Client: The site features a loop tryptophan, on a bacterial zinc finger CHC2-type domain-containing protein. The binder is a nanobody, numbered sequentially rather than by an antibody scheme.

Target: MIEAPWTDAQVENLNRWQQSGHVHPFTCPNHHDASRVLIAKPDGWHCPGCEYTQTWAHAGMVLGPPPDPFQGLRR

Starting binder: QVQLQESGGGLEQPGGSLRLSCATSGVTGSIEELGWYRQAPGKQRELVATFIGGDYPFYADFVEGRFTISRDNAKNTVYLQMNGLRPEDTAVYYCHAALMARGAPRPDEYWGQGTQVTVSS

The two are predicted to dock like this:
Amino acid sequence: MIEAPWTDAQVENLNRWQQSGHVHPFTCPNHHDASRVLIAKPDGWHCPGCEYTQTWAHAGMVLGPPPDPFQGLRR
Amino acid sequence: QVQLQESGGGLEQPGGSLRLSCATSGVTGSIEELGWYRQAPGKQRELVATFIGGDYPFYADFVEGRFTISRDNAKNTVYLQMNGLRPEDTAVYYCHAALMARGAPRPDEYWGQGTQVTVSS
Repeated sequence: MIEAPWTDAQVENLNRWQQSGHVHPFTCPNHHDASRVLIAKPDGWHCPGCEYTQTWAHAGMVLGPPPDPFQGLRR
Repeated sequence: QVQLQESGGGLEQPGGSLRLSCATSGVTGSIEELGWYRQAPGKQRELVATFIGGDYPFYADFVEGRFTISRDNAKNTVYLQMNGLRPEDTAVYYCHAALMARGAPRPDEYWGQGTQVTVSS
């Protein structure tokens, strides 16, 4: 696992995971109406709907998701 | 106590195969990472393959489809099948676990002692 702070490249890779569809996006554990999908920033994961944060990330996630094999074929 | 014991390393020819095993014991909490790192002489330790969240197999780019991570939960063992071995795969391979205890703010990390893989040209 990788502790924050993260580089800009690592933050981009982490947010690409949340959009990738390879795994279910990591979500905030709190119950609320706003989105619970966590957003990576240099100081950690943040919930857009509450004060929840997480300062560590999976080592594979900071390296970015596998390439989407259909990215060049999308319309 | 969490213990990780690697086995299966050795000397191989280019293009050869090895299967690494890691016996796990004392695992408590949830598995955030369980897999393999390697360290070649003069280099930093690098991720090879791991189960993200204990379930999703992730591979570093340099693996290029040659290695497969798997596990047998009944035997508490994680495996790395290494095919198409190259001289640049020469390294000490370490079993690694990141385990999240209930209520902990972050996982604790555990490492095996390592097993040497040598691929001669």

Consultant: All structures and binding changes here come from computation, not measurement. Each candidate is compared with the parent sequence, the best design so far.

Client: Binder Ile52, in CDR2, touches target Trp17, His58, Gly60 and Met61. Is Ile52 to Tyr worth it?

Consultant: Probably not; binding is predicted to fall. Tyrosine hydrogen-bonds to the target's Gly60 backbone but leaves Met61, and two hydrogen bonds disappear elsewhere. Its bulk may shift the binder.

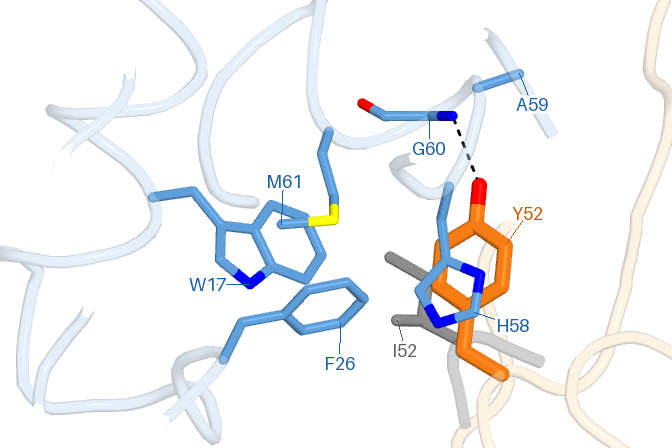
Ile52 to Tyr near target Trp17, His58 and Gly60, with the old side chain gray, the new orange and target residues blue. Here and below, any dashes link polar atoms that lie close in one sampled model; the description keeps to bonds found in a majority of the models.

Client: Binder Glu32, in CDR1, touches target Trp56 and hydrogen-bonds to His58, which binder Gly53 grazes. Glu109, in CDR3, bonds to the target's Met1 backbone. What is the impact of Glu32 to Tyr, Gly53 to Ser and Glu109 to Asp?

Consultant: Negative, the prediction says. Tyrosine adds contact with target Met1 and Ala57, serine hardly engages, and the shorter aspartate loses the Met1 bond. No single substitution can be blamed.

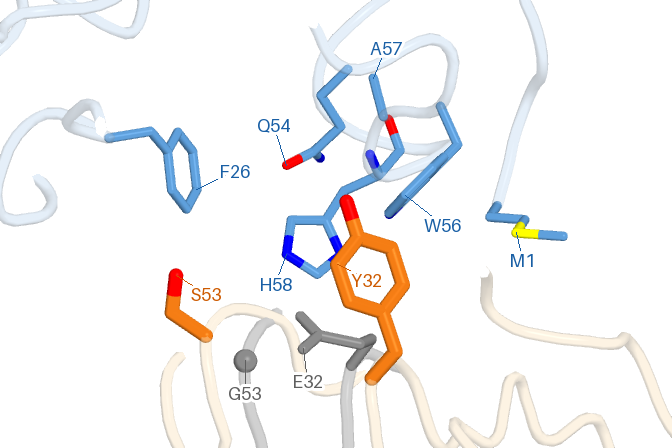
Glu32 to Tyr and Gly53 to Ser, near target Met1, Trp56 and His58.

Client: Binder Pro107, in CDR3, rests against target Met1 and Trp56. Does Pro107 to Tyr reduce affinity?

Consultant: Yes, predicted affinity decreases. Tyrosine keeps both contacts and bonds to target Glu3, but binder Arg106 loses its Glu3 salt bridge. Proline's rigidity may position that neighbour.

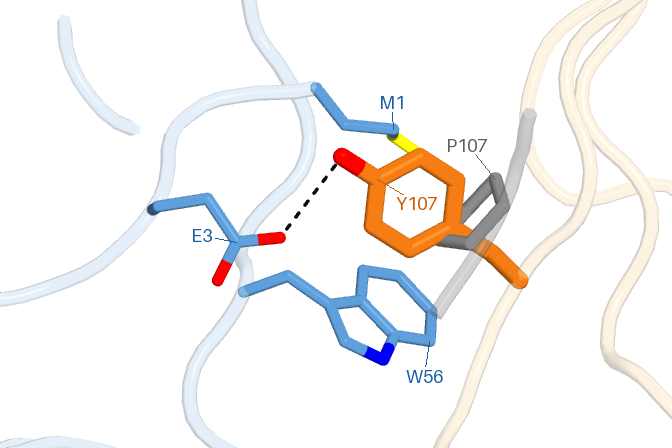
Pro107 to Tyr, near target Met1, Glu3 and Trp56.

Client: Back to binder Ile52, beside target Trp17 and His58. Is complex formation favoured or disfavoured by Ile52 to Asn?

Consultant: Strongly disfavoured, as modelled. Asparagine touches only target His58, and binder Tyr56 loses its packing too. A short polar side chain may leave CDR2 poorly supported.

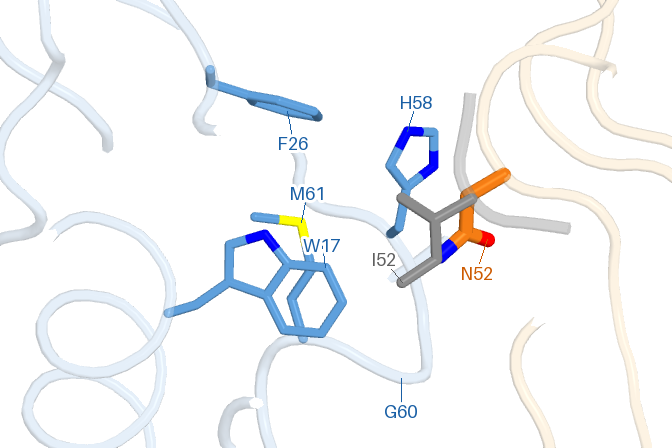
Ile52 to Asn, near target Trp17, His58 and Met61.

Client: Binder Glu33, in CDR1, bonds to the backbone of target Met1 and Ala59 and touches His58. Would you keep Glu33 to Leu or drop it?

Consultant: Drop it; predicted binding suffers badly. No reliable arrangement of the complex emerges, plausibly because leucine's side chain cannot form those hydrogen bonds.

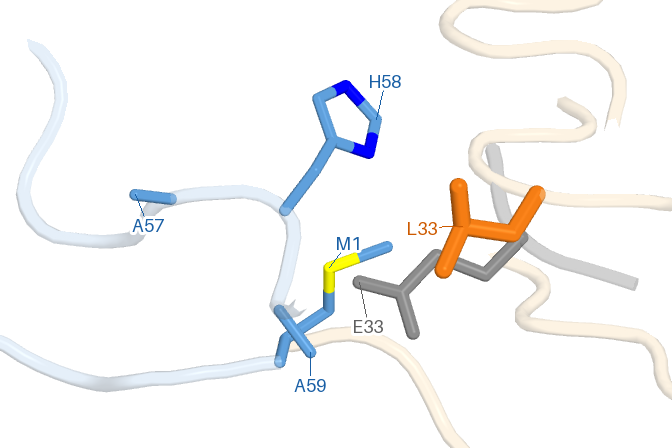
Glu33 to Leu, near target Met1, His58 and Ala59.

Client: Binder Tyr56, in CDR2, lies against target Trp17, His22 and Val23. Is Tyr56 to Phe worth it, alongside Glu33 to Ile and Gly53 to Asp, both near target His58?

Consultant: Probably not; binding is predicted to fall steeply. Phenylalanine preserves the ring contacts and aspartate bonds to target His24, but isoleucine loses glutamate's backbone bonds. That loss is a likely cause, given the leucine result, though it isn't isolated here.

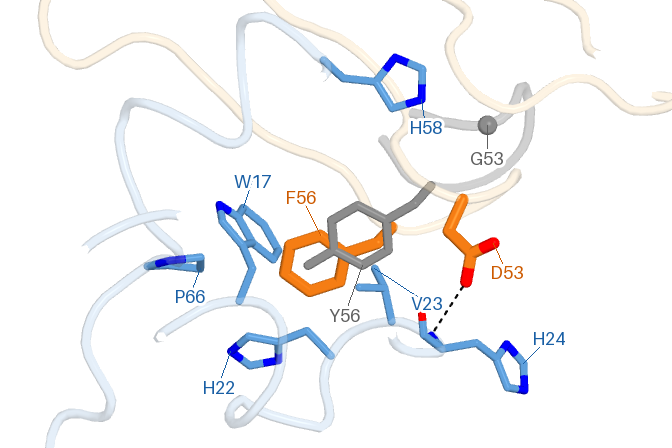
Tyr56 to Phe and Gly53 to Asp, near target Trp17, Val23 and His24.

Client: How would you describe the impact of Tyr56 to Lys, replacing the binder's ring against target Trp17, His22 and Val23?

Consultant: Very negative, by prediction. The binder cannot be placed with confidence. A flexible, charged chain probably covers this largely nonpolar patch poorly.

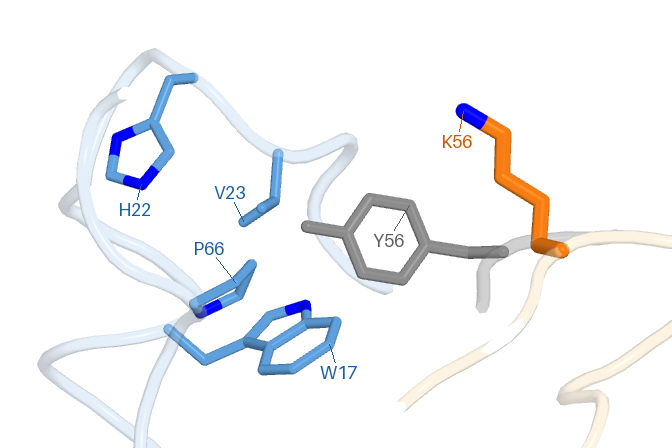
Tyr56 to Lys, near target Trp17, His22 and Val23.

Client: Binder Glu32 makes two hydrogen bonds with target His58. Does Glu32 to Met reduce affinity?

Consultant: Yes, computed affinity drops. Methionine adds packing against target Met1, but only its backbone still bonds to His58. The extra nonpolar contact apparently cannot replace the polar one.

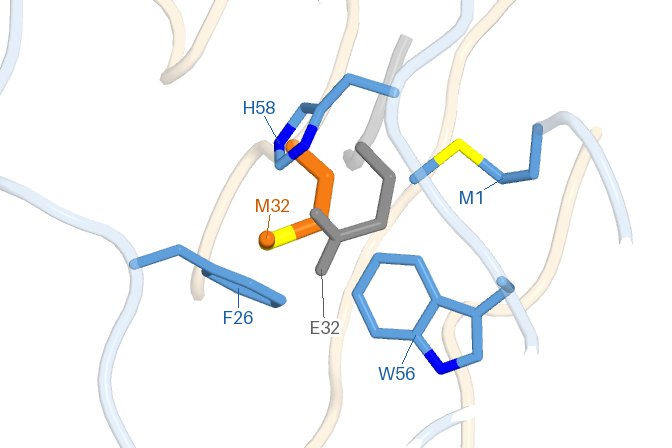
Glu32 to Met, near target Met1, Trp56 and His58.

Client: Binder Arg106 pairs with target Glu3 and leans on Trp56. Does Arg106 to Asp favour or disfavour the complex?

Consultant: It is predicted to disfavour it heavily. No dependable binding geometry appears. A negative charge facing target Glu3 likely turns attraction into repulsion.

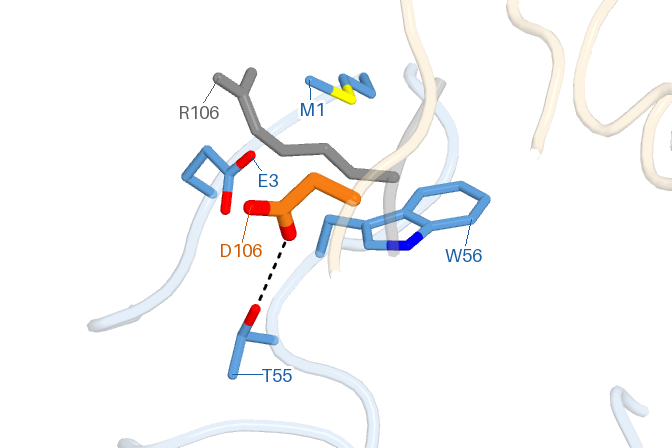
Arg106 to Asp, near target Glu3 and Trp56.

Client: Binder Phe58, in CDR2, touches target Gly60 and Leu63, and shares Trp17 with binder Ile52 and Tyr56. Would you keep a candidate with Ile52 to Ala, Tyr56 to Phe and Phe58 to Ile?

Consultant: Drop it; modelled binding suffers. Alanine reaches only target His58, phenylalanine loses His22 and isoleucine loses Leu63. Thinner packing overall may be responsible.

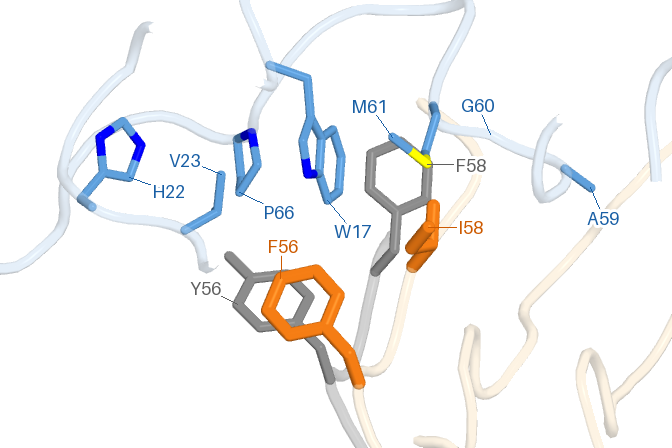
Tyr56 to Phe and Phe58 to Ile, near target Trp17, Val23 and Gly60.

Client: In that same binder loop, facing target Trp17, Val23 and His58, are Ile52 to Val, Gly53 to Thr and Tyr56 to Ser worth making?

Consultant: Probably not; a large fall in binding is predicted, with no convincing docked structure. Losing the ring at 56 would fit the lysine result, but the other substitutions may contribute.

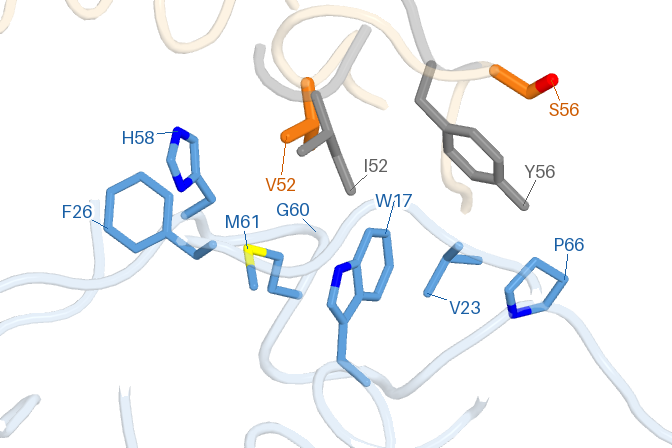
Ile52 to Val and Tyr56 to Ser, near target Trp17, Val23 and His58.

Client: What is the impact of Phe58 to Leu, Arg106 to Ser and Glu109 to Asn? Those binder residues contact target Trp17, Glu3 and Met1, respectively.

Consultant: Sharply negative, in the prediction. The complex is too uncertain for reading contacts. Serine cannot form the salt bridge, which may explain part of the loss.

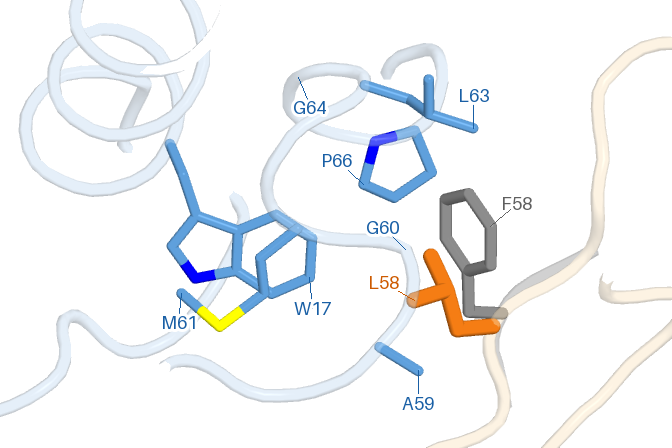
Phe58 to Leu, near target Trp17, Gly60 and Leu63.

Client: Does Ile52 to Gln reduce affinity? The binder's isoleucine still meets target Trp17, His58, Gly60 and Met61.

Consultant: No, predicted affinity seems steady, so the parent sequence remains the starting one. Glutamine loses packing but keeps target His58 and bonds to the Gly60 backbone. That bond, which asparagine lacks, may compensate without tyrosine's bulk.

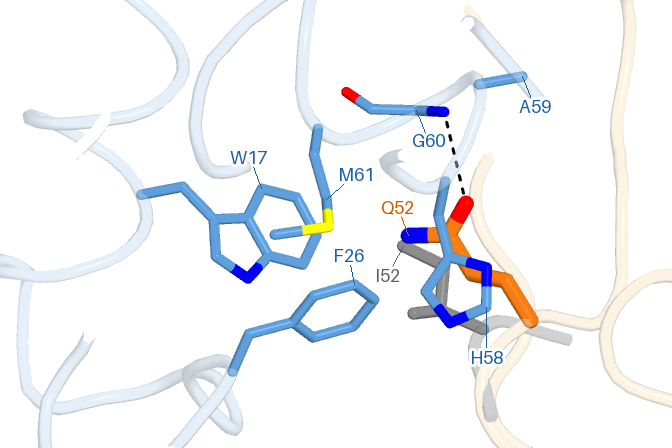
Ile52 to Gln, near target Trp17, His58 and Gly60.

Client: Binder Gly53 and Pro105 only brush target His58 and Trp56, respectively, while binder Arg106 pairs with target Glu3. Is the complex favoured or disfavoured by Gly53 to Asp, Pro105 to Asp and Arg106 to Lys?

Consultant: Favoured, as computed, and all three enter the parent sequence. Binder Asp53 touches target Val23 and hydrogen-bonds to His24's backbone and side chain. The backbone of binder Asp105 bonds to target Trp56, and lysine preserves the salt bridge. The added bonds probably help, though their contributions cannot be separated.

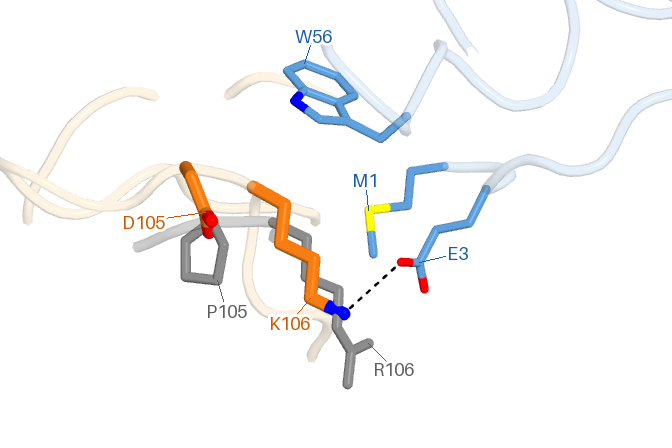
Arg106 to Lys and Pro105 to Asp, near target Met1, Glu3 and Trp56.

Client: Binder Phe58 sits against target Trp17, Gly60 and Leu63. Would you keep or drop Phe58 to Leu alone?

Consultant: Keep it; predicted binding improves, and it joins the parent sequence. Leucine retains target Trp17 and Gly60 and loses Leu63, so the contacts don't explain the gain.

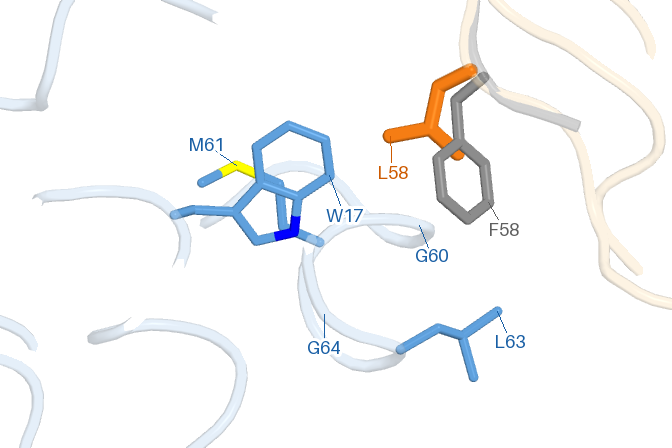
Phe58 to Leu, near target Trp17, Gly60 and Leu63.

Client: Binder Ile52 now touches target Val23 and His58, while binder Asp53 and Lys106 hold target His24 and Glu3. Are Ile52 to Phe, Asp53 to Gly and Lys106 to Arg worth it?

Consultant: Probably not; binding is expected to fall sharply, and no trustworthy placement results. Glycine gives up aspartate's bonds and phenylalanine may crowd the site, but neither effect is isolated.

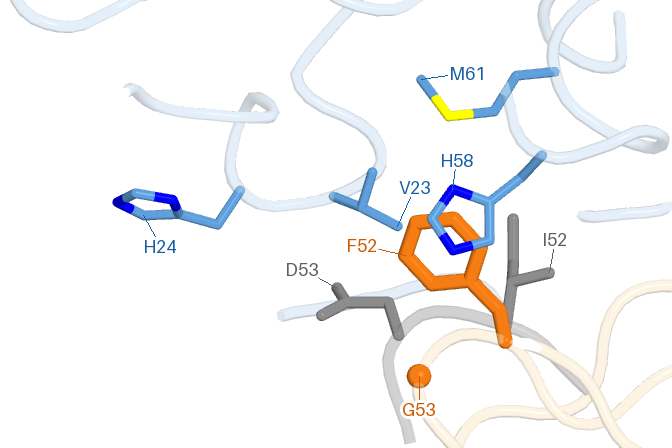
Ile52 to Phe and Asp53 to Gly, near target Val23, His24 and His58.

Client: Which design comes out best?

Consultant: The one carrying Gly53 to Asp, Phe58 to Leu, Pro105 to Asp and Arg106 to Lys. It is predicted to bind better than the start, with a confidently modelled interface.

Final binder: QVQLQESGGGLEQPGGSLRLSCATSGVTGSIEELGWYRQAPGKQRELVATFIDGDYPLYADFVEGRFTISRDNAKNTVYLQMNGLRPEDTAVYYCHAALMARGADKPDEYWGQGTQVTVSS

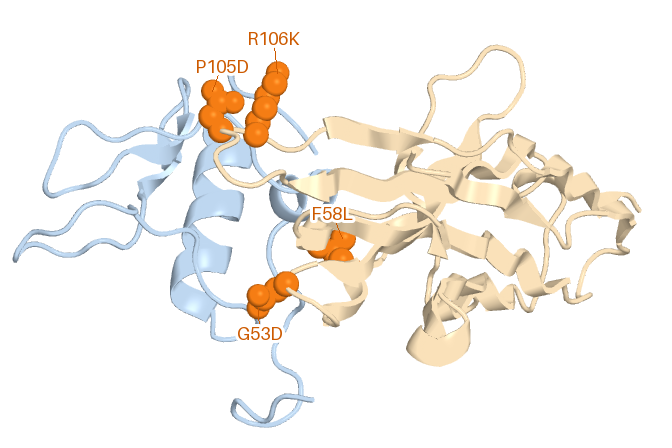
The final complex, with the target pale blue, the binder pale orange and side chains differing from the start as orange spheres.

Client: So what does this target want from a binder?

Consultant: The predictions favour glutamates at binder 32 and 33, by target Trp56, His58 and Met1. In CDR2, they favour isoleucine at 52, with glutamine tolerated in the starting design, an aromatic ring at 56, and leucine at 58 against target Trp17. In CDR3, they favour a positive charge at 106 facing target Glu3, with proline beside it. Binder Asp53, Asp105 and Glu109 supply hydrogen bonds, though their support comes only from combined substitutions.

They argue against nonpolar replacements for the CDR1 glutamates, a bulky ring or asparagine at 52, removing the ring at 56, and reversing the charge at 106.